# Mutating a minibinder against a rhodanese-related sulfurtransferase

The target is a rhodanese-related sulfurtransferase from Candidatus Babela massiliensis.

Target sequence: MSLSKCMWRANHSEINKSDKEQFYKKLYLINVNDQNLFNDARIKGSINLAFNEIENKVKNLNKDFKTIVYCTDYACTESDRVAKVLKNLGFKNVLIYRGGIQEWYQLSLKDPKDYPFEGPATTKFLKRPIEKMDSDLNSNEIQIINAQDLSKLLKISANK

Starting binder: SLNSLGLTPQQLADIELAEKYEKQYLQSNAVWDKMDERKDELEAKYKKSGDPKDKKALEQQAAAMDARPEDYAKIRKKHVQARKKVEAQ

Structure prediction before any mutation:
Amino acid sequence: MSLSKCMWRANHSEINKSDKEQFYKKLYLINVNDQNLFNDARIKGSINLAFNEIENKVKNLNKDFKTIVYCTDYACTESDRVAKVLKNLGFKNVLIYRGGIQEWYQLSLKDPKDYPFEGPATTKFLKRPIEKMDSDLNSNEIQIINAQDLSKLLKISANK
Amino acid sequence: SLNSLGLTPQQLADIELAEKYEKQYLQSNAVWDKMDERKDELEAKYKKSGDPKDKKALEQQAAAMDARPEDYAKIRKKHVQARKKVEAQ
Repeated sequence: MSLSKCMWRANHSEINKSDKEQFYKKLYLINVNDQNLFNDARIKGSINLAFNEIENKVKNLNKDFKTIVYCTDYACTESDRVAKVLKNLGFKNVLIYRGGIQEWYQLSLKDPKDYPFEGPATTKFLKRPIEKMDSDLNSNEIQIINAQDLSKLLKISANK
Repeated sequence: SLNSLGLTPQQLADIELAEKYEKQYLQSNAVWDKMDERKDELEAKYKKSGDPKDKKALEQQAAAMDARPEDYAKIRKKHVQARKKVEAQ
């Protein structure tokens, strides 16, 4: 079984009215990993969304908000798939953080203030070597954001 | 079997190659994970003992791990490329 077949576990809870006071101002941070991995390792303030249910769960979201999508690591294509669905649904500012939770975790060990991380981080892949890879996406399809720029964006967007 | 699914010979070859590289990738992960566990053990041992021999063992383990990212990258790239070829079917 390849990790590319990571099964999304549907998050059955819908974003309700109280969730509209986002952890980040005018920004959605979407983790597309399965629920077990999301619970183990996530960027602080992330929303976990299953690919198969994303259309239903995002109906009430503001499509003008900048929306960042990430998954496990540079080899993961699930964030690309979700980002394309979001663009097709009319989200105007979708970006992919390709380094995923593996890169973010390792950065958080050096700079926890700059790279806020949540979860017990028990999954061994988090500690494995990071292998940067080219995206399958053409640069004109969906924008890419790196870890340093995402860190800055999250800091200026945080509601604390 | 996969032959019973009506796949072409090329599709079957692509799947077999992806499975080969996935096995190599999983083996490489297992080696790395074991080396990392050993490194953690050596760090704990040196922290407790303060012994120069334990420090040297830790440094040797860390150096061996530093050398593996290039091999890992080659295996990972082959795995990813082969998997994408199968997924494009």

All structures and binding outcomes here are computed predictions, untested by experiment.

## Y25→M/W32→D/A73→Y

In the binder's first helix, Y25 has no stable partner, while W32 hydrogen-bonds to the target's K127 backbone and lies against R128 and P129. A73, in the second helix, touches target E131.

Given these mutations, predicted binding drops sharply, and the starting design remains the running best. No reliable pose emerges. Losing the broad tryptophan ring is a plausible cause, though the three effects cannot be separated.

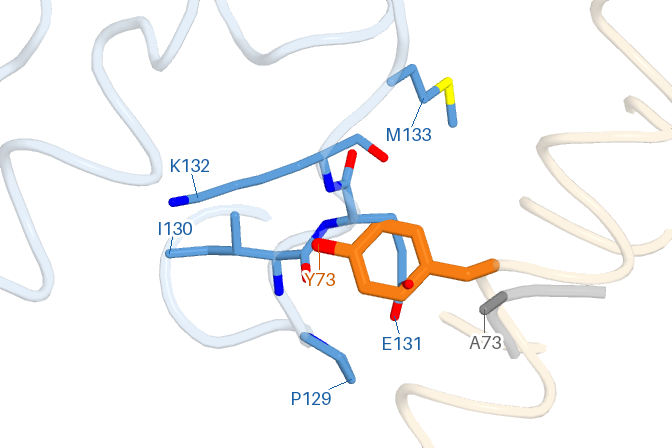
A73→Y near target P129, E131 and M133, overlaid on the earlier pose, with the old side chain gray, the new orange and target residues blue. The close-ups each come from a single predicted structure, whose polar contacts are dashed; the text counts only contacts that most of the models share.

## P69→F/R76→D/R83→G

In the binder's second helix, P69 has no lasting contact and R83 grazes target A75. R76 forms a salt bridge with target D73 and touches E131 and M133.

Computed against the running best, the outcome is strongly negative for binding. F69 reaches target P129, but D76 only skims target E131 and M133, and binder A73 loses its contact. Placing an acid among acids probably turns attraction into repulsion.

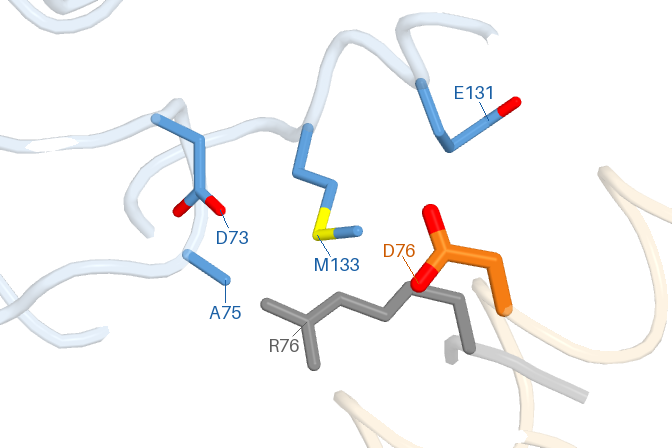
R76→D beside target D73, A75, E131 and M133.

## D33→N/P69→Q

Binder D33, in the first helix, rests against target K124 and forms a salt bridge with target R128. P69 has no steady partner.

If we introduce both mutations, the model shows much looser binding. The binder cannot be placed with confidence. Asparagine keeps aspartate's size without its charge, which suggests that the charge matters.

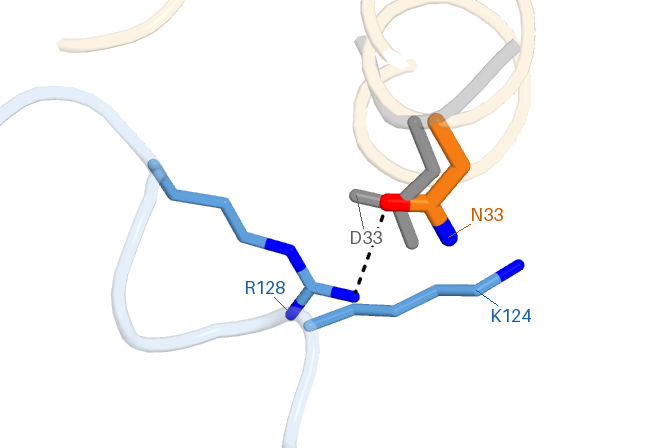
D33→N beside target K124 and R128.

## N29→Y/K84→R

Binder N29 touches target R128, and K84, late in the second helix, pairs with target D136.

This candidate is predicted to bind less tightly than the running best. Y29 retains R128 and hydrogen-bonds to target E131, and binder D36 gains packing against target K127. R84 moves to target T77. The lost salt bridge may outweigh these additions.

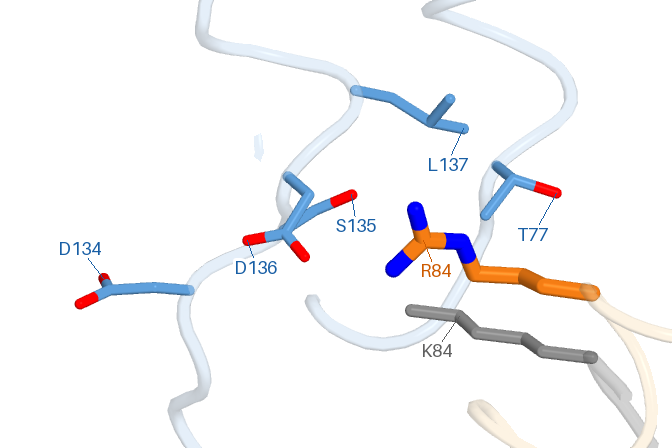
K84→R near target T77 and D136.

## P69→H/Y72→L/R76→L

Binder P69 lacks a firm contact, Y72 lies against target P129, and R76 engages target D73, E131 and M133.

With these mutations, modelled binding falls steeply. No dependable pose is found. The leucines remove an aromatic ring suited to proline packing and a charge suited to D73, and either loss could be responsible.

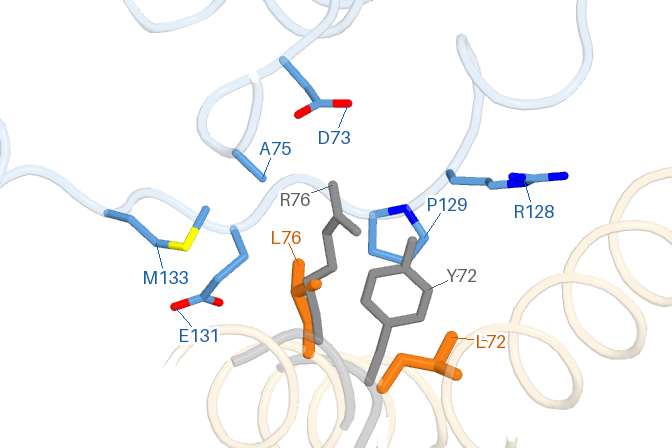
R76→L and Y72→L near target D73, P129, E131 and M133.

## D36→Q/R76→K

Both binder residues make salt bridges, D36 with target K127 and R76 with target D73.

The computed comparison is positive for binding, and this candidate becomes the running best. Q36 lies against K127, while K76 keeps the D73 bridge and target M133 but gives up target E131. Position 36 apparently needs no charge, although neither mutation can be credited alone.

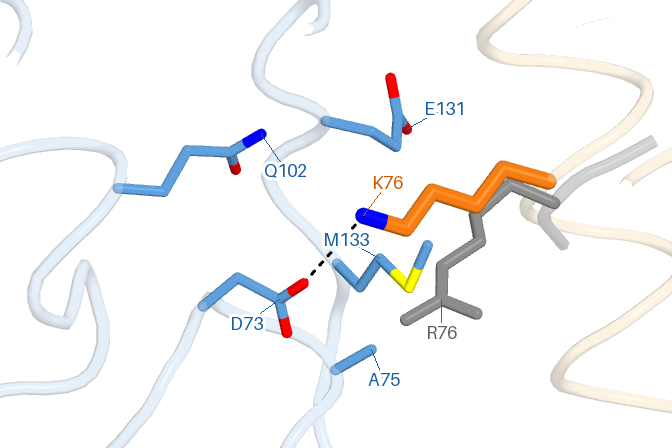
R76→K among target D73, E131 and M133.

## D33→E/K76→R

Binder D33 meets target K124 and R128, while K76 meets target D73 and M133.

If we lengthen both side chains, predicted binding becomes far looser. The model settles on no trustworthy pose. Arginine was compatible with the starting interface, so suspicion falls on E33, whose extra methylene may misplace the charge.

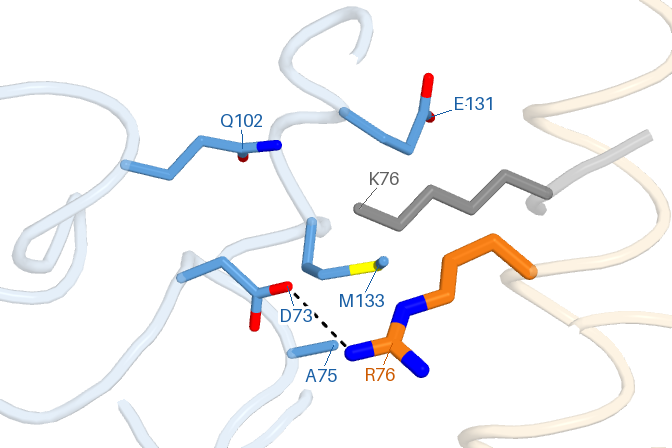
K76→R among target D73, E131 and M133.

## Q36→I/V80→I

Binder Q36 touches target K127, and V80 sits against target A75 and M133.

The modelled complex binds much less tightly than the running best. Both isoleucines keep these contacts and I36 adds target R128, but binder W32 loses its hydrogen bond to the K127 backbone. A branched side chain one turn away may disturb the tryptophan.

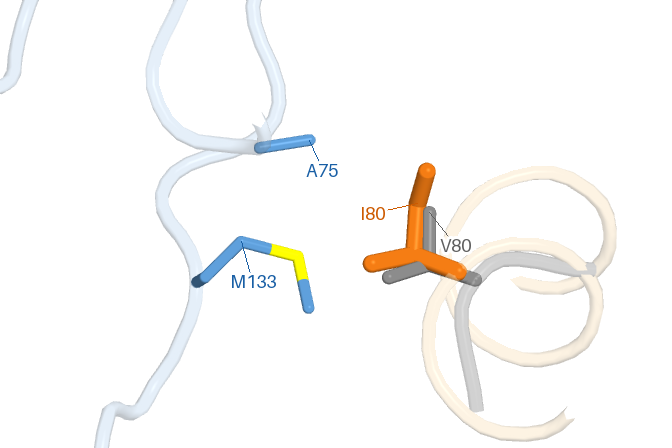
V80→I beside target A75 and M133.

## E37→D/A73→G/K77→R

Binder E37 pairs with target K124, A73 touches target E131, and K77 only brushes target E131 and M133.

Given these mutations, predicted binding rises, and all three are carried forward. D37 keeps its salt bridge, G73 scarcely reaches E131, and R77 now forms a salt bridge with that glutamate. The new pairing is a likely contributor, perhaps with glycine making room for it.

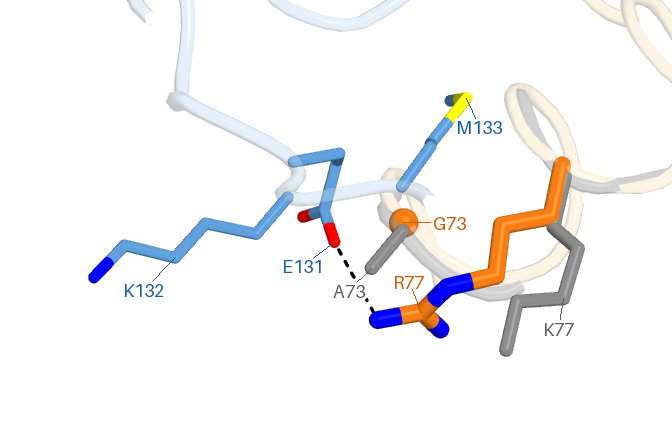
K77→R and A73→G beside target E131, K132 and M133.

## P69→R/K84→T

Binder P69 has no stable contact, whereas K84 forms a salt bridge with target D136.

Computed against the running best, the outcome is positive for binding, and both mutations are kept. R69 just grazes target P129 and T84 has no steady partner, so their contacts do not explain the gain. Replacing proline might steady the helix. The D136 bridge appears dispensable, which weakens it as an explanation for N29→Y/K84→R.

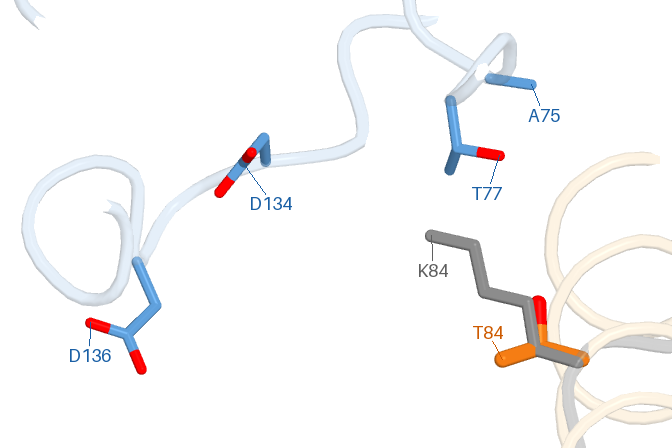
K84→T near target T77, D134 and D136.

## D33→E/R77→K

Binder D33 pairs with target R128. R77 now bridges to target E131, rests against M133 and hydrogen-bonds to the K132 backbone.

If we make these charge-preserving mutations, we see far looser binding in the prediction. No credible pose remains. Geometry probably matters, since glutamate reaches farther than aspartate and lysine lacks arginine's spread of hydrogen-bond donors.

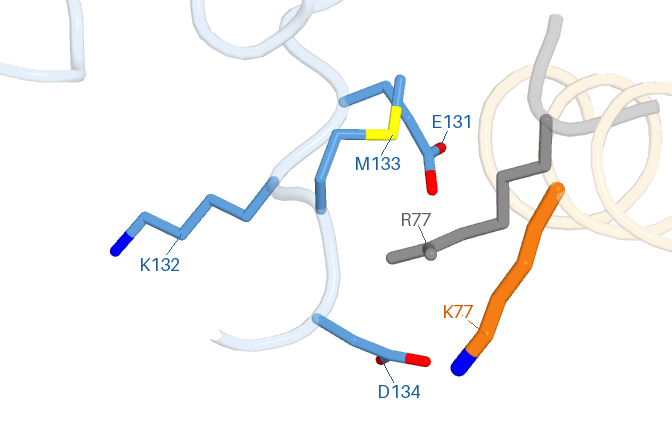
R77→K beside target E131, K132 and M133.

## N29→M/Q36→H

Along the binder's first helix, N29 touches target R128 and Q36 touches target K127.

This candidate is expected to bind much less tightly than the running best. Both new residues keep the same partners, but the binder shifts. The contacts offer no clear explanation, though the bulkier side chains may seat the helix differently.

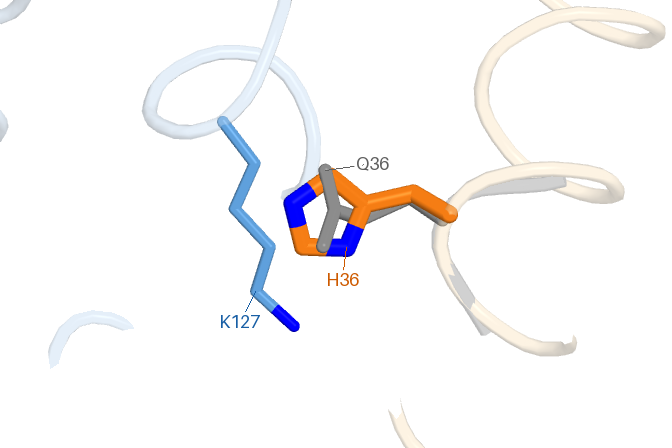
Q36→H beside target K127.

## D33→N/D40→P

Binder D33 and D40 form salt bridges with target R128 and K127, respectively.

With both replaced, computed binding drops heavily. The binder's placement becomes uncertain. Removing negative charge opposite a basic patch is probably costly, and proline may also distort the first helix.

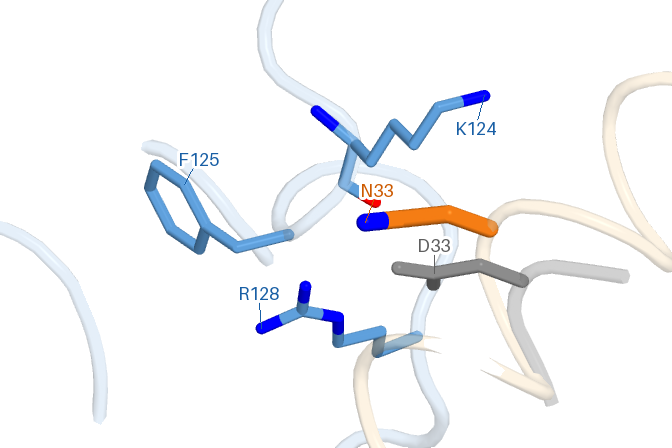
D33→N near target K124, F125 and R128, overlaid on the earlier pose.

## W32→L/D33→W/G73→N

Binder W32 contacts target K127, R128 and P129, D33 contacts target K124 and R128, and G73 skims target E131.

The computed outcome is strongly negative for binding. The binder adopts another pose, with W33 against R128 and P129 and no stable contacts for L32 or N73. A tryptophan moved one position along apparently cannot replace the original hydrogen bond and salt bridge.

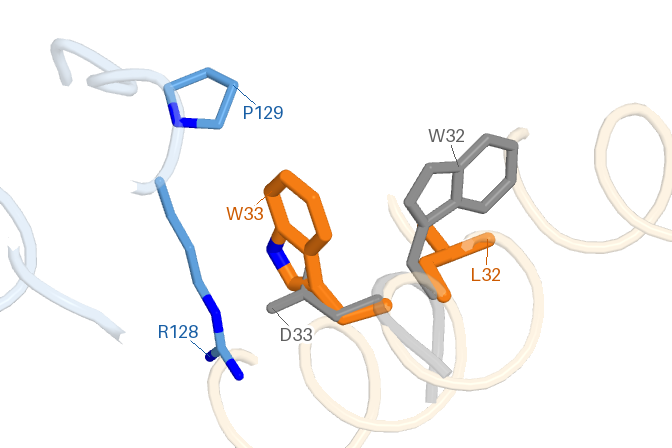
D33→W and W32→L near target R128 and P129, with the old binder overlaid on the new pose.

## N29→D/D37→Q/D40→W

Binder N29 touches target R128, while D37 and D40 pair with target K124 and K127.

If we introduce all three mutations, modelled binding is much looser. No pose is well supported. An added acid at position 29 seems unable to compensate for removing those that face the lysines.

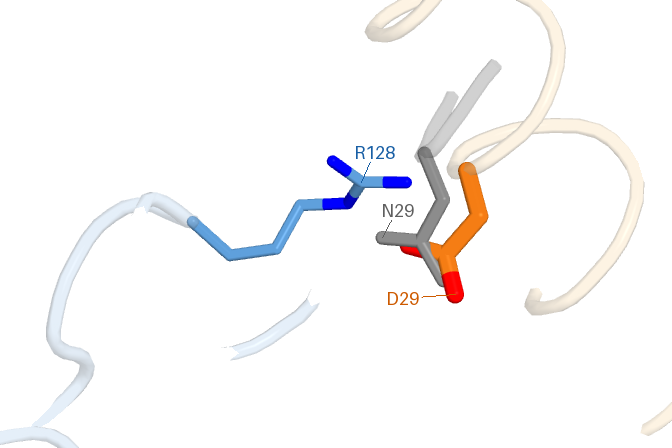
N29→D beside target R128.

## D71→E/G73→A

In the binder's second helix, D71 has no regular partner and G73 lightly touches target E131.

The complex is predicted to bind less tightly than the running best. E71 stays out of contact and A73 still only brushes E131, so the contacts leave this decline unexplained.

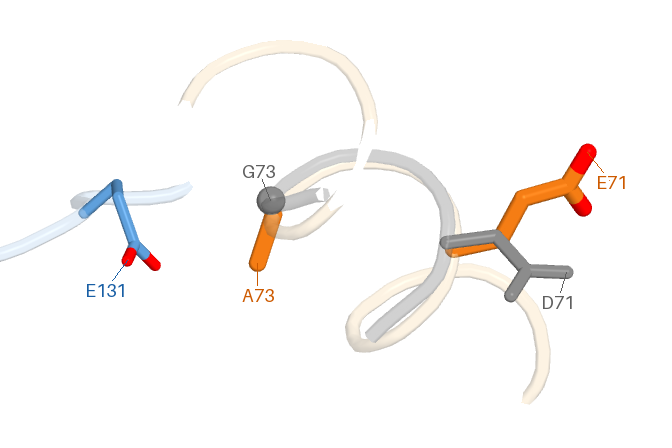
G73→A and D71→E, shown with target E131.

## Q36→R/D40→S

Binder Q36 and D40 share target K127, through packing and a salt bridge respectively.

Given these mutations, predicted binding falls sharply. The model finds no convincing arrangement. Adding a positive charge while removing a negative one probably leaves this face ill-suited to the lysine.

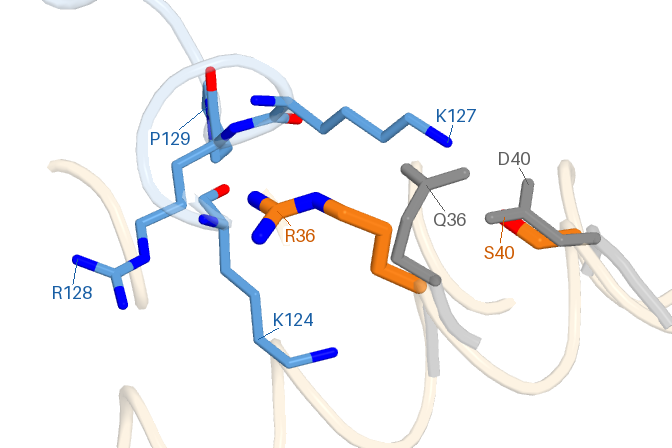
Q36→R and D40→S near target K124, K127 and R128, overlaid on the earlier pose.

## D33→E/G73→H

Binder D33 engages target K124 and R128, and G73 makes glancing contact with target E131.

Compared with the running best, the computed result is strongly negative for binding. No secure pose is obtained. Histidine may crowd E131, but every candidate containing E33 fares similarly, which points toward the longer acid without isolating it.

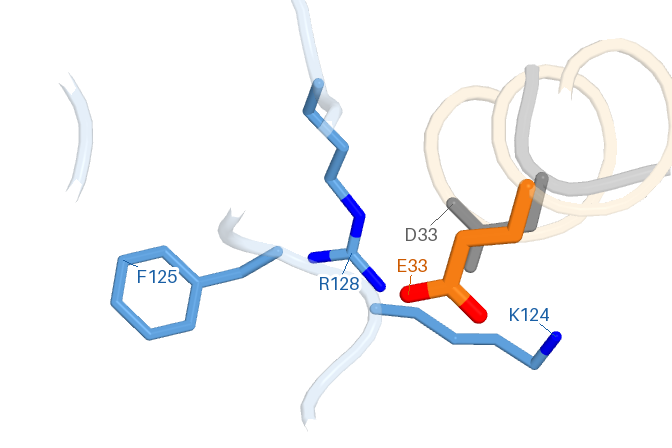
D33→E near target K124, F125 and R128, overlaid on the earlier pose.

## The final design and what the target wants

The overall best carries D36→Q/E37→D/P69→R/A73→G/R76→K/K77→R/K84→T and is predicted to bind far better than the starting design.

Final binder: SLNSLGLTPQQLADIELAEKYEKQYLQSNAVWDKMQDRKDELEAKYKKSGDPKDKKALEQQAAAMDARREDYGKIKRKHVQARTKVEAQ

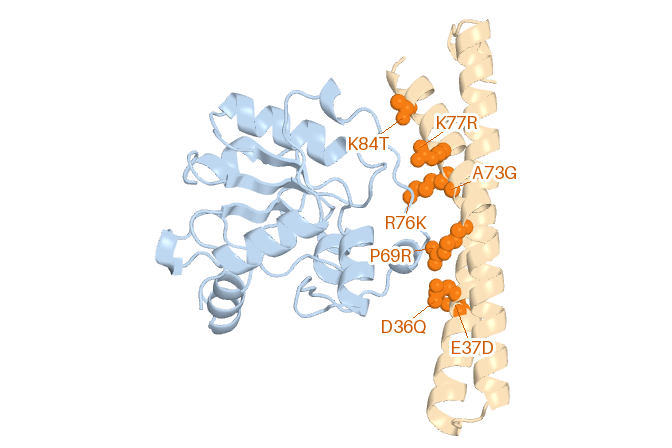
The final complex, with the target pale blue, the binder pale orange and side chains that differ from the start as orange spheres.

The predictions favor an acidic first helix opposite the target's basic patch, with binder D33, D37 and D40 pairing with target R128, K124 and K127, respectively. Binder W32 supplies a broad ring against target R128 and P129 and a hydrogen bond to the K127 backbone, flanked by the binder's neutral amides N29 and Q36.

On the second helix, they favor positive charges, with K76 facing target D73 and R77 facing target E131. Aromatic Y72 covers target P129, and compact, hydrophobic V80 meets target A75 and M133. Glycine appears to suit binder position 73, and position 84 needs no salt bridge.

The predictions disfavor candidates that replace binder W32 or D40, alter D33 even conservatively, remove the positive charge at 76, or put bulkier side chains at 29, 36 or 73. Because every candidate combines mutations, these preferences for individual positions remain inferences.